# Designing a minibinder against SirA

SirA, the sporulation inhibitor of replication from Bacillota, stops new rounds of DNA replication as a cell prepares to form a spore. The site considered here is mostly helical, with hydrophobic and aromatic side chains alongside loops and acidic residues.

Target sequence: MKYMIYEYATGMEKLFEQYPHLKDYFDSLTLDNNYLIQLMECAYKNVDYLNDVIYSALSKRQEYHRIGHLHIFENQLTHEIIRLEVKKYAIEVESRDKNNIFFDILYHNLKSYVIINGNL

The starting binder has 63 residues and meets the site with its opening loop and first two helices.

Starting sequence: RRLSIKELMELITATVIMVDAFGENNLDEGRYQQLKRLDKAVRADLYAQAKAAGDQEALDFLQ

Predicted complex (target, then binder):
Amino acid sequence: MKYMIYEYATGMEKLFEQYPHLKDYFDSLTLDNNYLIQLMECAYKNVDYLNDVIYSALSKRQEYHRIGHLHIFENQLTHEIIRLEVKKYAIEVESRDKNNIFFDILYHNLKSYVIINGNL
Amino acid sequence: RRLSIKELMELITATVIMVDAFGENNLDEGRYQQLKRLDKAVRADLYAQAKAAGDQEALDFLQ
Repeated sequence: MKYMIYEYATGMEKLFEQYPHLKDYFDSLTLDNNYLIQLMECAYKNVDYLNDVIYSALSKRQEYHRIGHLHIFENQLTHEIIRLEVKKYAIEVESRDKNNIFFDILYHNLKSYVIINGNL
Repeated sequence: RRLSIKELMELITATVIMVDAFGENNLDEGRYQQLKRLDKAVRADLYAQAKAAGDQEALDFLQ
């Protein structure tokens, strides 16, 4: 399955509490237009900092590999390959399950987030 | 792809809410300015599409 994780910029949580319709709007967005991309860049935090967070957590593991902003973990017993790419305003994950070693790290480091599109 | 008149109106509504919130709280000047530029661009596009389509509801929205 492939899914996207977005971390909200400071202040967006309070705004969603005041305007629940706004949260529904953001949850339904597709990033297939330049205006929509510009809006999302204002609403979401730059997540580039997570590259070093993930690397620090996993760098000594033989199953883990990093290529720039791409993080790969191969389970030696099942041969499952989990791919995580840190994009400037999003985290793209390709895995068998949502619950994986990368998600455990992200859960402890993300303050406010939403998960969109678990395509299988 | 091009956004529909409805989608442009929804986008303006969301952008205005964010502009007001970021302006009141002084949270991020760069994002505030980006949102203001986006609002202006989207309103211009909506006007052009609404005028071409004869969509009076959309023109009234822009007032």

Every structure and outcome described here is computed, not measured. Each mutant is made from, and compared with, the working design, meaning the best one so far. Replacements are always in the binder.

1. What happens with Tyr32Phe, in the second helix? The modelled interface stays about the same. Neither ring makes lasting contact with SirA, which probably explains why the hydroxyl makes little difference. The starting sequence remains the working design.

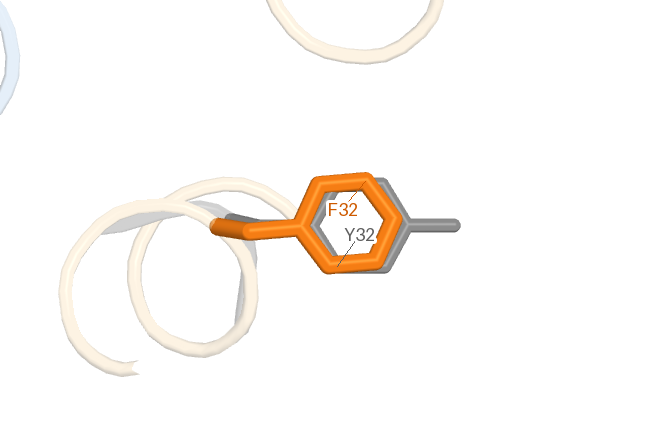
Tyr32Phe, with the old side chain in gray and the new in orange; target residues, blue in close-ups, are too distant to be drawn here. Here and below, any dashes link polar atoms that lie close in one sampled model; the text goes by what most predictions agree on, which may be fewer bonds.

2. How does the first helix take Leu11Lys together with Ala14Met? The modelled interface deteriorates sharply, and both are dropped. Binder Leu11 lies against target Tyr35, Leu36 and Leu39, whereas lysine keeps only Leu36 and hydrogen-bonds to target Tyr25. The new methionine retains alanine's contact with Tyr25 and reaches target Leu22. Putting a charge on a hydrophobic patch may be costly, but either replacement could be responsible.

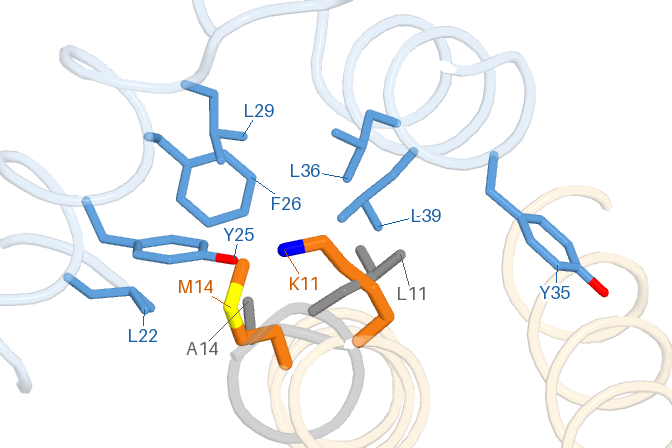
Leu11Lys and Ala14Met, with target residues including Leu22, Tyr25, Tyr35, Leu36 and Leu39.

3. What does Arg31Lys do in the second helix? It improves the modelled interface greatly, and this mutant becomes the working design. Arginine hydrogen-bonds to the backbone of target Glu41, Cys42 and Tyr44. Lysine gives up the Cys42 bond but still rests against that residue, and also meets target Ala9. Meanwhile, binder Leu27 reaches target Thr10 and Gly11, and binder Gln34 bonds to the backbone of target Gln38, although binder Glu10 eases away from target Tyr25. The smaller charged tip may let the helix settle more snugly.

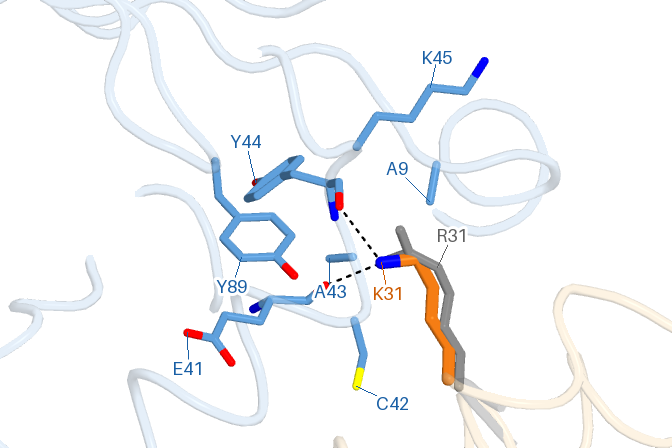
Arg31Lys, with target residues including Ala9, Glu41, Cys42 and Tyr44.

4. And the same exchange in the opening loop, Arg1Lys? The modelled interface is essentially unchanged, so arginine stays. The salt bridge to target Asp32 disappears, but the binder's backbone still hydrogen-bonds to target Asp32 and Asn33, suggesting that the bridge adds little.

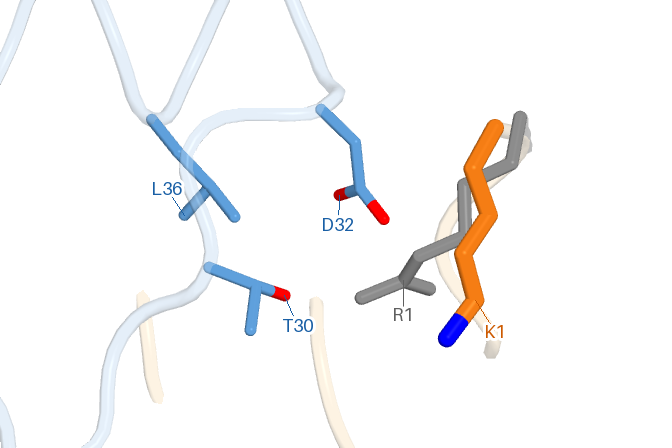
Arg1Lys beside target Thr30, Asp32 and Leu36.

5. What comes of pairing Met18Trp in the first helix with Leu38Asn in the second? The modelled interface deteriorates severely, and neither is kept. Binder Met18 nestles among target Met12, Phe26, Leu39, Cys42 and Ala43, while binder Leu38 covers target Tyr35, Gln38 and Leu39. The mutant cannot be placed reliably, so its contacts are unknown. Added bulk, added polarity or both may disrupt this largely hydrophobic region.

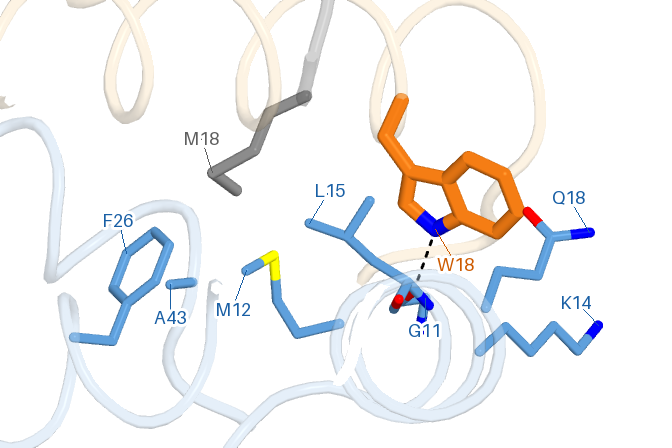
Met18Trp, with target residues including Met12, Leu15, Phe26 and Ala43.

6. How does Phe22Met, in the first helix, fare? The modelled interface deteriorates substantially, so phenylalanine stays. Both side chains touch target Met12, but the mutant shifts elsewhere. Binder Leu3 loses target Tyr35 and Leu36, and binder Ile17 loses target Tyr19, while binder Ala14 gains target Phe26. Perhaps the rigid ring positions the binder in a way that flexible methionine cannot.

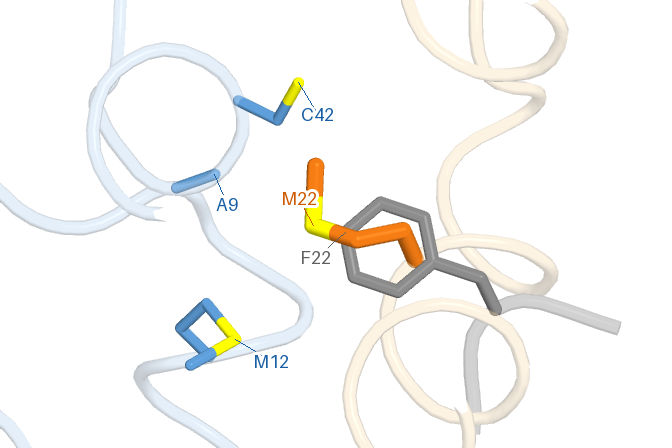
Phe22Met near target Ala9, Met12 and Cys42.

7. What if Leu3Phe in the loop accompanies Lys31Gly in the second helix? A large deterioration of the modelled interface follows, and the pair is discarded. Phenylalanine keeps leucine's contacts with target Asn33 and Leu36 but misses Tyr35. Glycine merely grazes target Cys42, losing lysine's contact with target Ala9 and its bonds to the target backbone. It may also loosen the helix, though this mutant alone cannot separate the replacements.

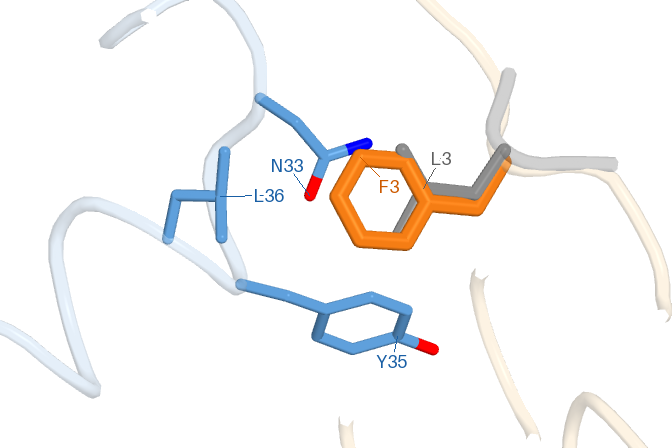
Leu3Phe beside target Asn33, Tyr35 and Leu36.

8. What does Leu3Phe do on its own? The modelled interface holds roughly level, and leucine is retained. The ring again misses target Tyr35, and binder Leu11 loses target Leu36 and Leu39, at no evident net cost. This points to Lys31Gly as the likely source of the previous deterioration.

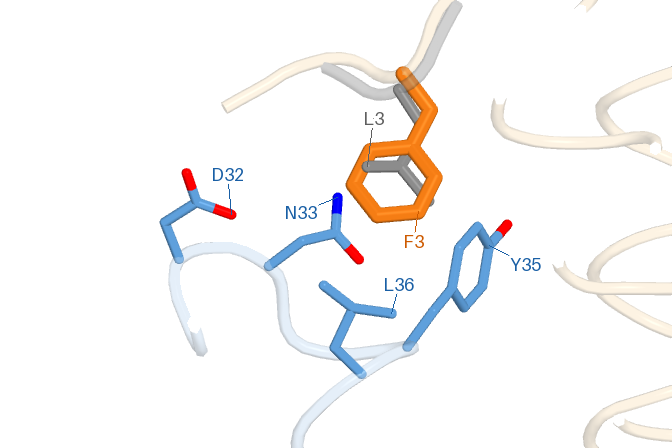
Leu3Phe with target Asp32, Asn33, Tyr35 and Leu36.

9. How do Arg1Leu in the loop and Met18Trp in the first helix work together? The modelled interface deteriorates greatly, and neither goes forward. Leucine preserves the backbone bonds but not the salt bridge to target Asp32. Tryptophan retains methionine's partners and adds target Leu15, yet binder Ile17 and Ala21 lose that same residue, and binder Phe22 loses target Met12. The large ring plausibly props its neighbours away from SirA, although its effect is not isolated.

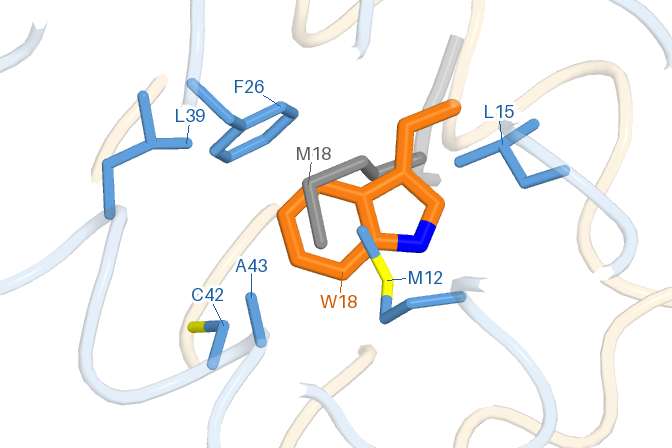
Met18Trp among target Met12, Leu15, Phe26, Leu39, Cys42 and Ala43.

10. What follows from Leu35Gln, in the second helix? The modelled interface deteriorates severely, so leucine stays. It ordinarily sits against target Cys42, while the mutant yields no trustworthy bound arrangement. A polar amide may suit neither that contact nor the packing of the binder's own helices.

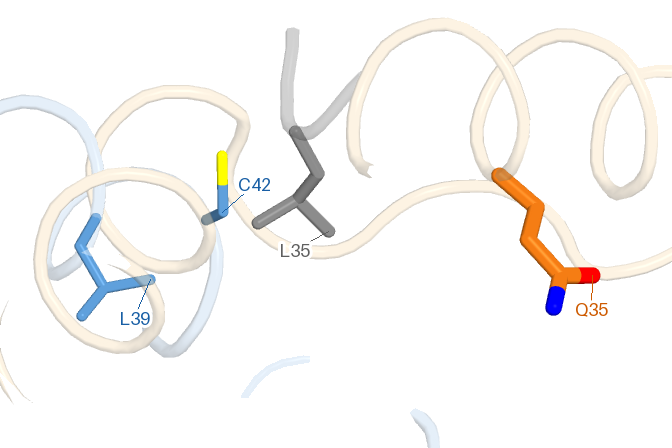
Leu35Gln laid onto the earlier design's pose, with target Leu39 and Cys42.

11. What is the effect of Leu3Ile in the loop plus Ile17Phe in the first helix? The modelled interface deteriorates steeply, and both are set aside. The new isoleucine keeps leucine's partners. Phenylalanine holds on to target Tyr19 but trades target Leu15 for Leu22, and among other shifts binder Leu11 loses target Leu36 and Leu39. Leu3Phe shows that last loss without penalty, so the ring's fit is a more plausible, though unproven, cause.

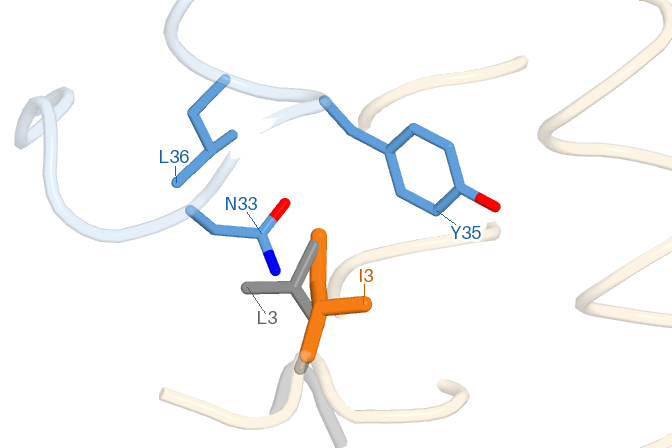
Leu3Ile beside target Asn33, Tyr35 and Leu36.

12. Where does Leu38His, in the second helix, lead? The modelled interface deteriorates, and leucine remains. Histidine still touches target Tyr35, Gln38 and Leu39, even adding a hydrogen bond to the Tyr35 backbone. However, binder Gln34 loses its bond to target Gln38, and binder Leu27 leaves target Gly11. The new bond apparently cannot compensate for a polar ring in leucine's place.

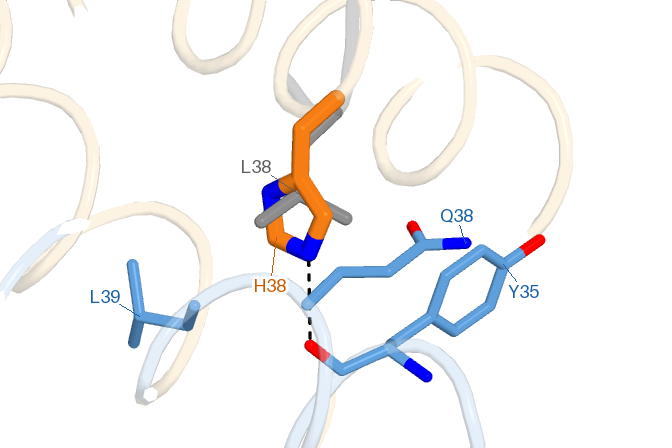
Leu38His with target Tyr35, Gln38 and Leu39.

13. What about Ala14Leu in the first helix with Leu38Ile in the second? The modelled interface deteriorates by a wide margin, and neither is adopted. The new leucine adds target Phe26 to alanine's contact with Tyr25, but isoleucine keeps only target Gln38, losing Tyr35 and Leu39. Crowding at binder position 14 or altered branching at 38 could each spoil the fit.

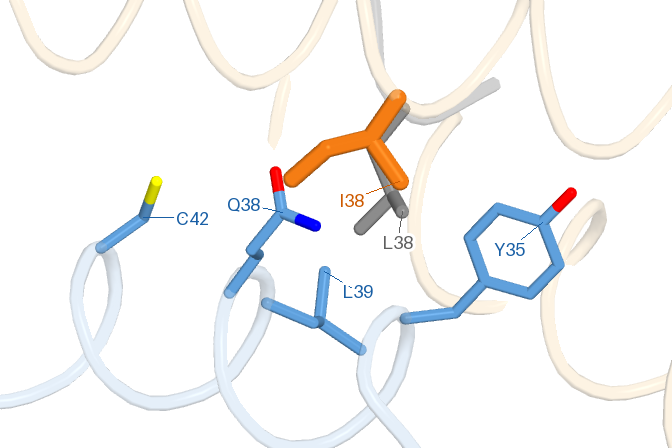
Leu38Ile with target Tyr35, Gln38, Leu39 and Cys42.

14. How does the design respond to Glu10Trp in the first helix and Leu35Trp in the second? Its modelled interface deteriorates heavily, so both are dropped. Binder Trp10 leans on target Tyr25, which glutamate only brushes, while binder Trp35 all but loses leucine's contact with target Cys42. Binder Leu27 also parts from target Thr10 and Gly11. Excess bulk is a possible cause, though neither ring is tested alone.

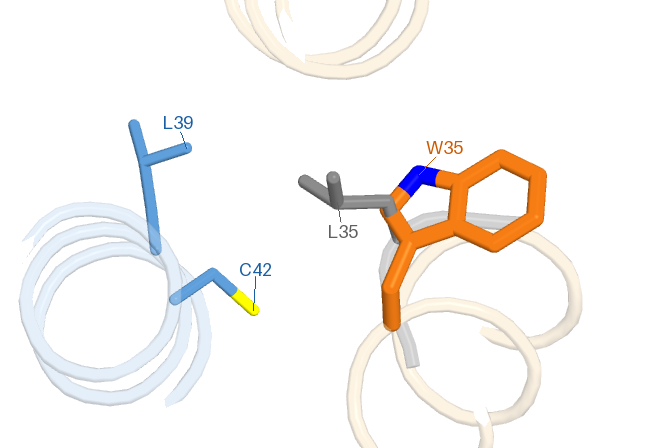
Leu35Trp near target Leu39 and Cys42.

15. What does Val42Phe bring to the second helix? The modelled interface comes out much as before, and valine stays. Either side chain meets target Tyr35. Binder Leu38 loses that tyrosine and some hydrogen bonds shift or disappear, yet there seems to be room for the ring.

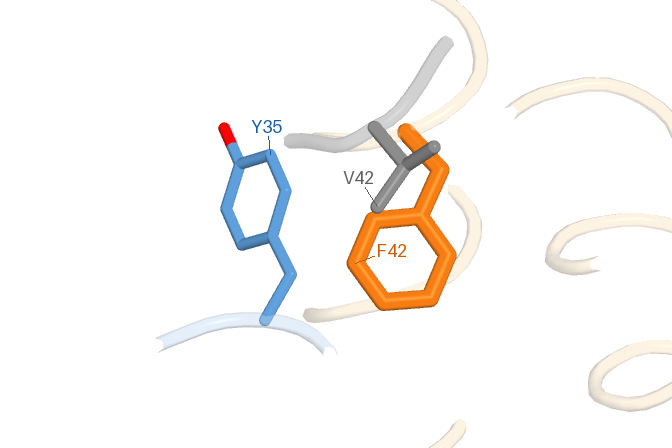
Val42Phe beside target Tyr35.

16. What results from Ala21Tyr in the first helix and Gln34Arg in the second? The modelled interface improves, and both enter the working design. Tyrosine keeps alanine's contact with target Leu15 and extends to target Gly11, hydrogen-bonding to its backbone. Arginine stays against target Cys42 and exchanges glutamine's bond to the target Gln38 backbone for a salt bridge with target Glu41. These gains seem to outweigh binder Leu27 leaving target Thr10 and Gly11, but each replacement's share is unknown.

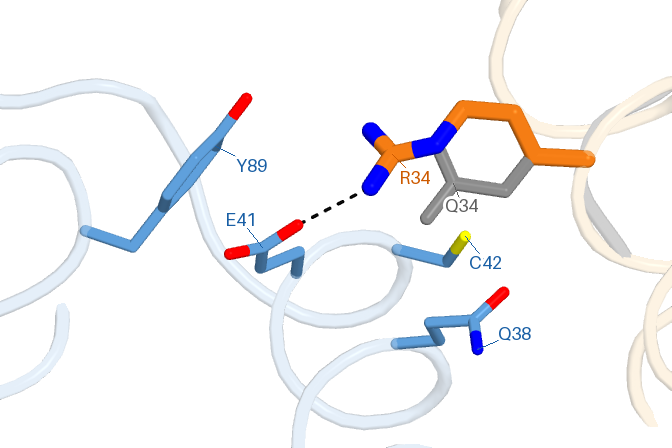
Gln34Arg with target Gln38, Glu41, Cys42 and Tyr89.

17. How does Arg1Gln, in the opening loop, turn out? The modelled interface changes little, and arginine is kept. As with lysine, the salt bridge to target Asp32 goes while the binder's backbone bonds to target Asp32 and Asn33 persist. The main chain appears to matter more here than the charge.

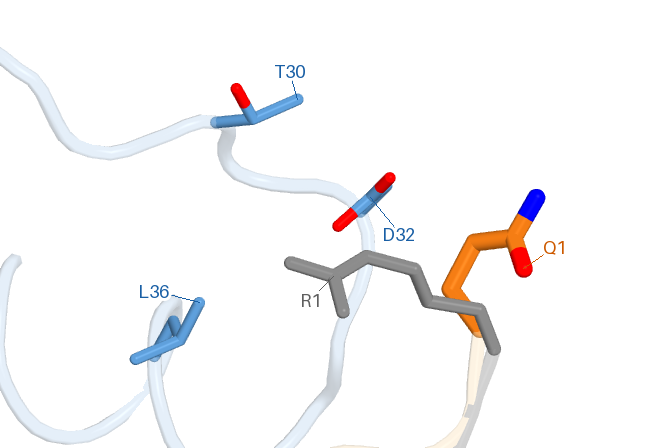
Arg1Gln beside target Thr30, Asp32 and Leu36.

18. What happens with Leu8Gly, in the first helix? The modelled interface is about as good as before, and the working design keeps leucine. Glycine loses the contact with target Tyr35, but binder Ala41 now touches that ring, which may compensate.

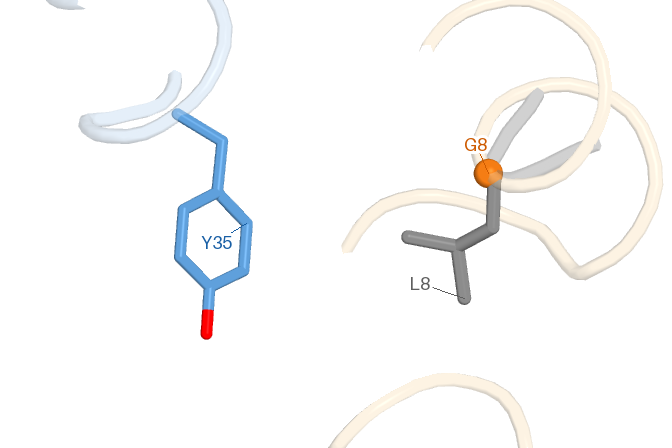
Leu8Gly near target Tyr35.

The best design overall carries Arg31Lys, Ala21Tyr and Gln34Arg. Its modelled interface improves greatly on the starting one and is predicted with confidence.

Final sequence: RRLSIKELMELITATVIMVDYFGENNLDEGKYQRLKRLDKAVRADLYAQAKAAGDQEALDFLQ

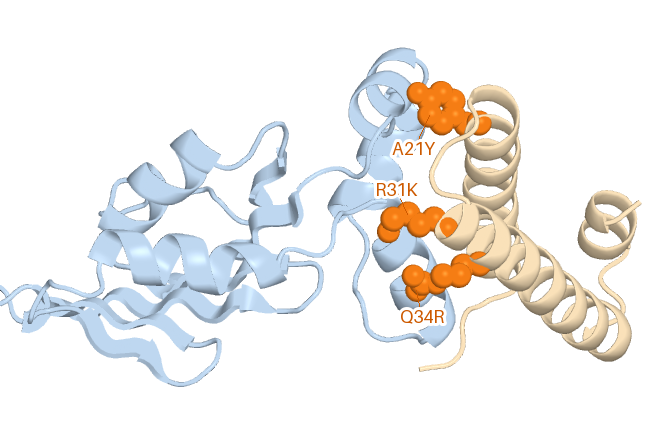
The final complex, with SirA in pale blue, the binder in pale orange and the side chains that differ from the start as orange spheres.

Against SirA, the predictions favor a closely fitted hydrophobic centre. Binder Met18 lies among target Met12, Phe26, Leu39, Cys42 and Ala43, while binder Leu11, Leu35 and Leu38 cover the stretch from target Tyr35 to Cys42. Alongside them, the favored binder keeps a small Ala14 by target Tyr25, an aliphatic Ile17 by target Leu15 and Tyr19, and an aromatic Phe22 by target Met12.

Around that centre, they favor well-placed polar groups. The clearest is binder Lys31, which bonds to the backbone of target Glu41 and Tyr44. Binder Tyr21 and Arg34 are favored as a pair, reaching the target's Gly11 backbone and Glu41 charge. Binder positions 1, 3, 8, 32 and 42 tolerate the single replacements tried.

The predictions argue against polar residues at binder positions 35 and 38, methionine at 22 and probably glycine at 31. On the weaker evidence of paired replacements, they also discourage charge at 11, isoleucine at 38 and extra bulk at 14, 17, 18 or 35. An added contact is expected to help only if the surrounding fit survives.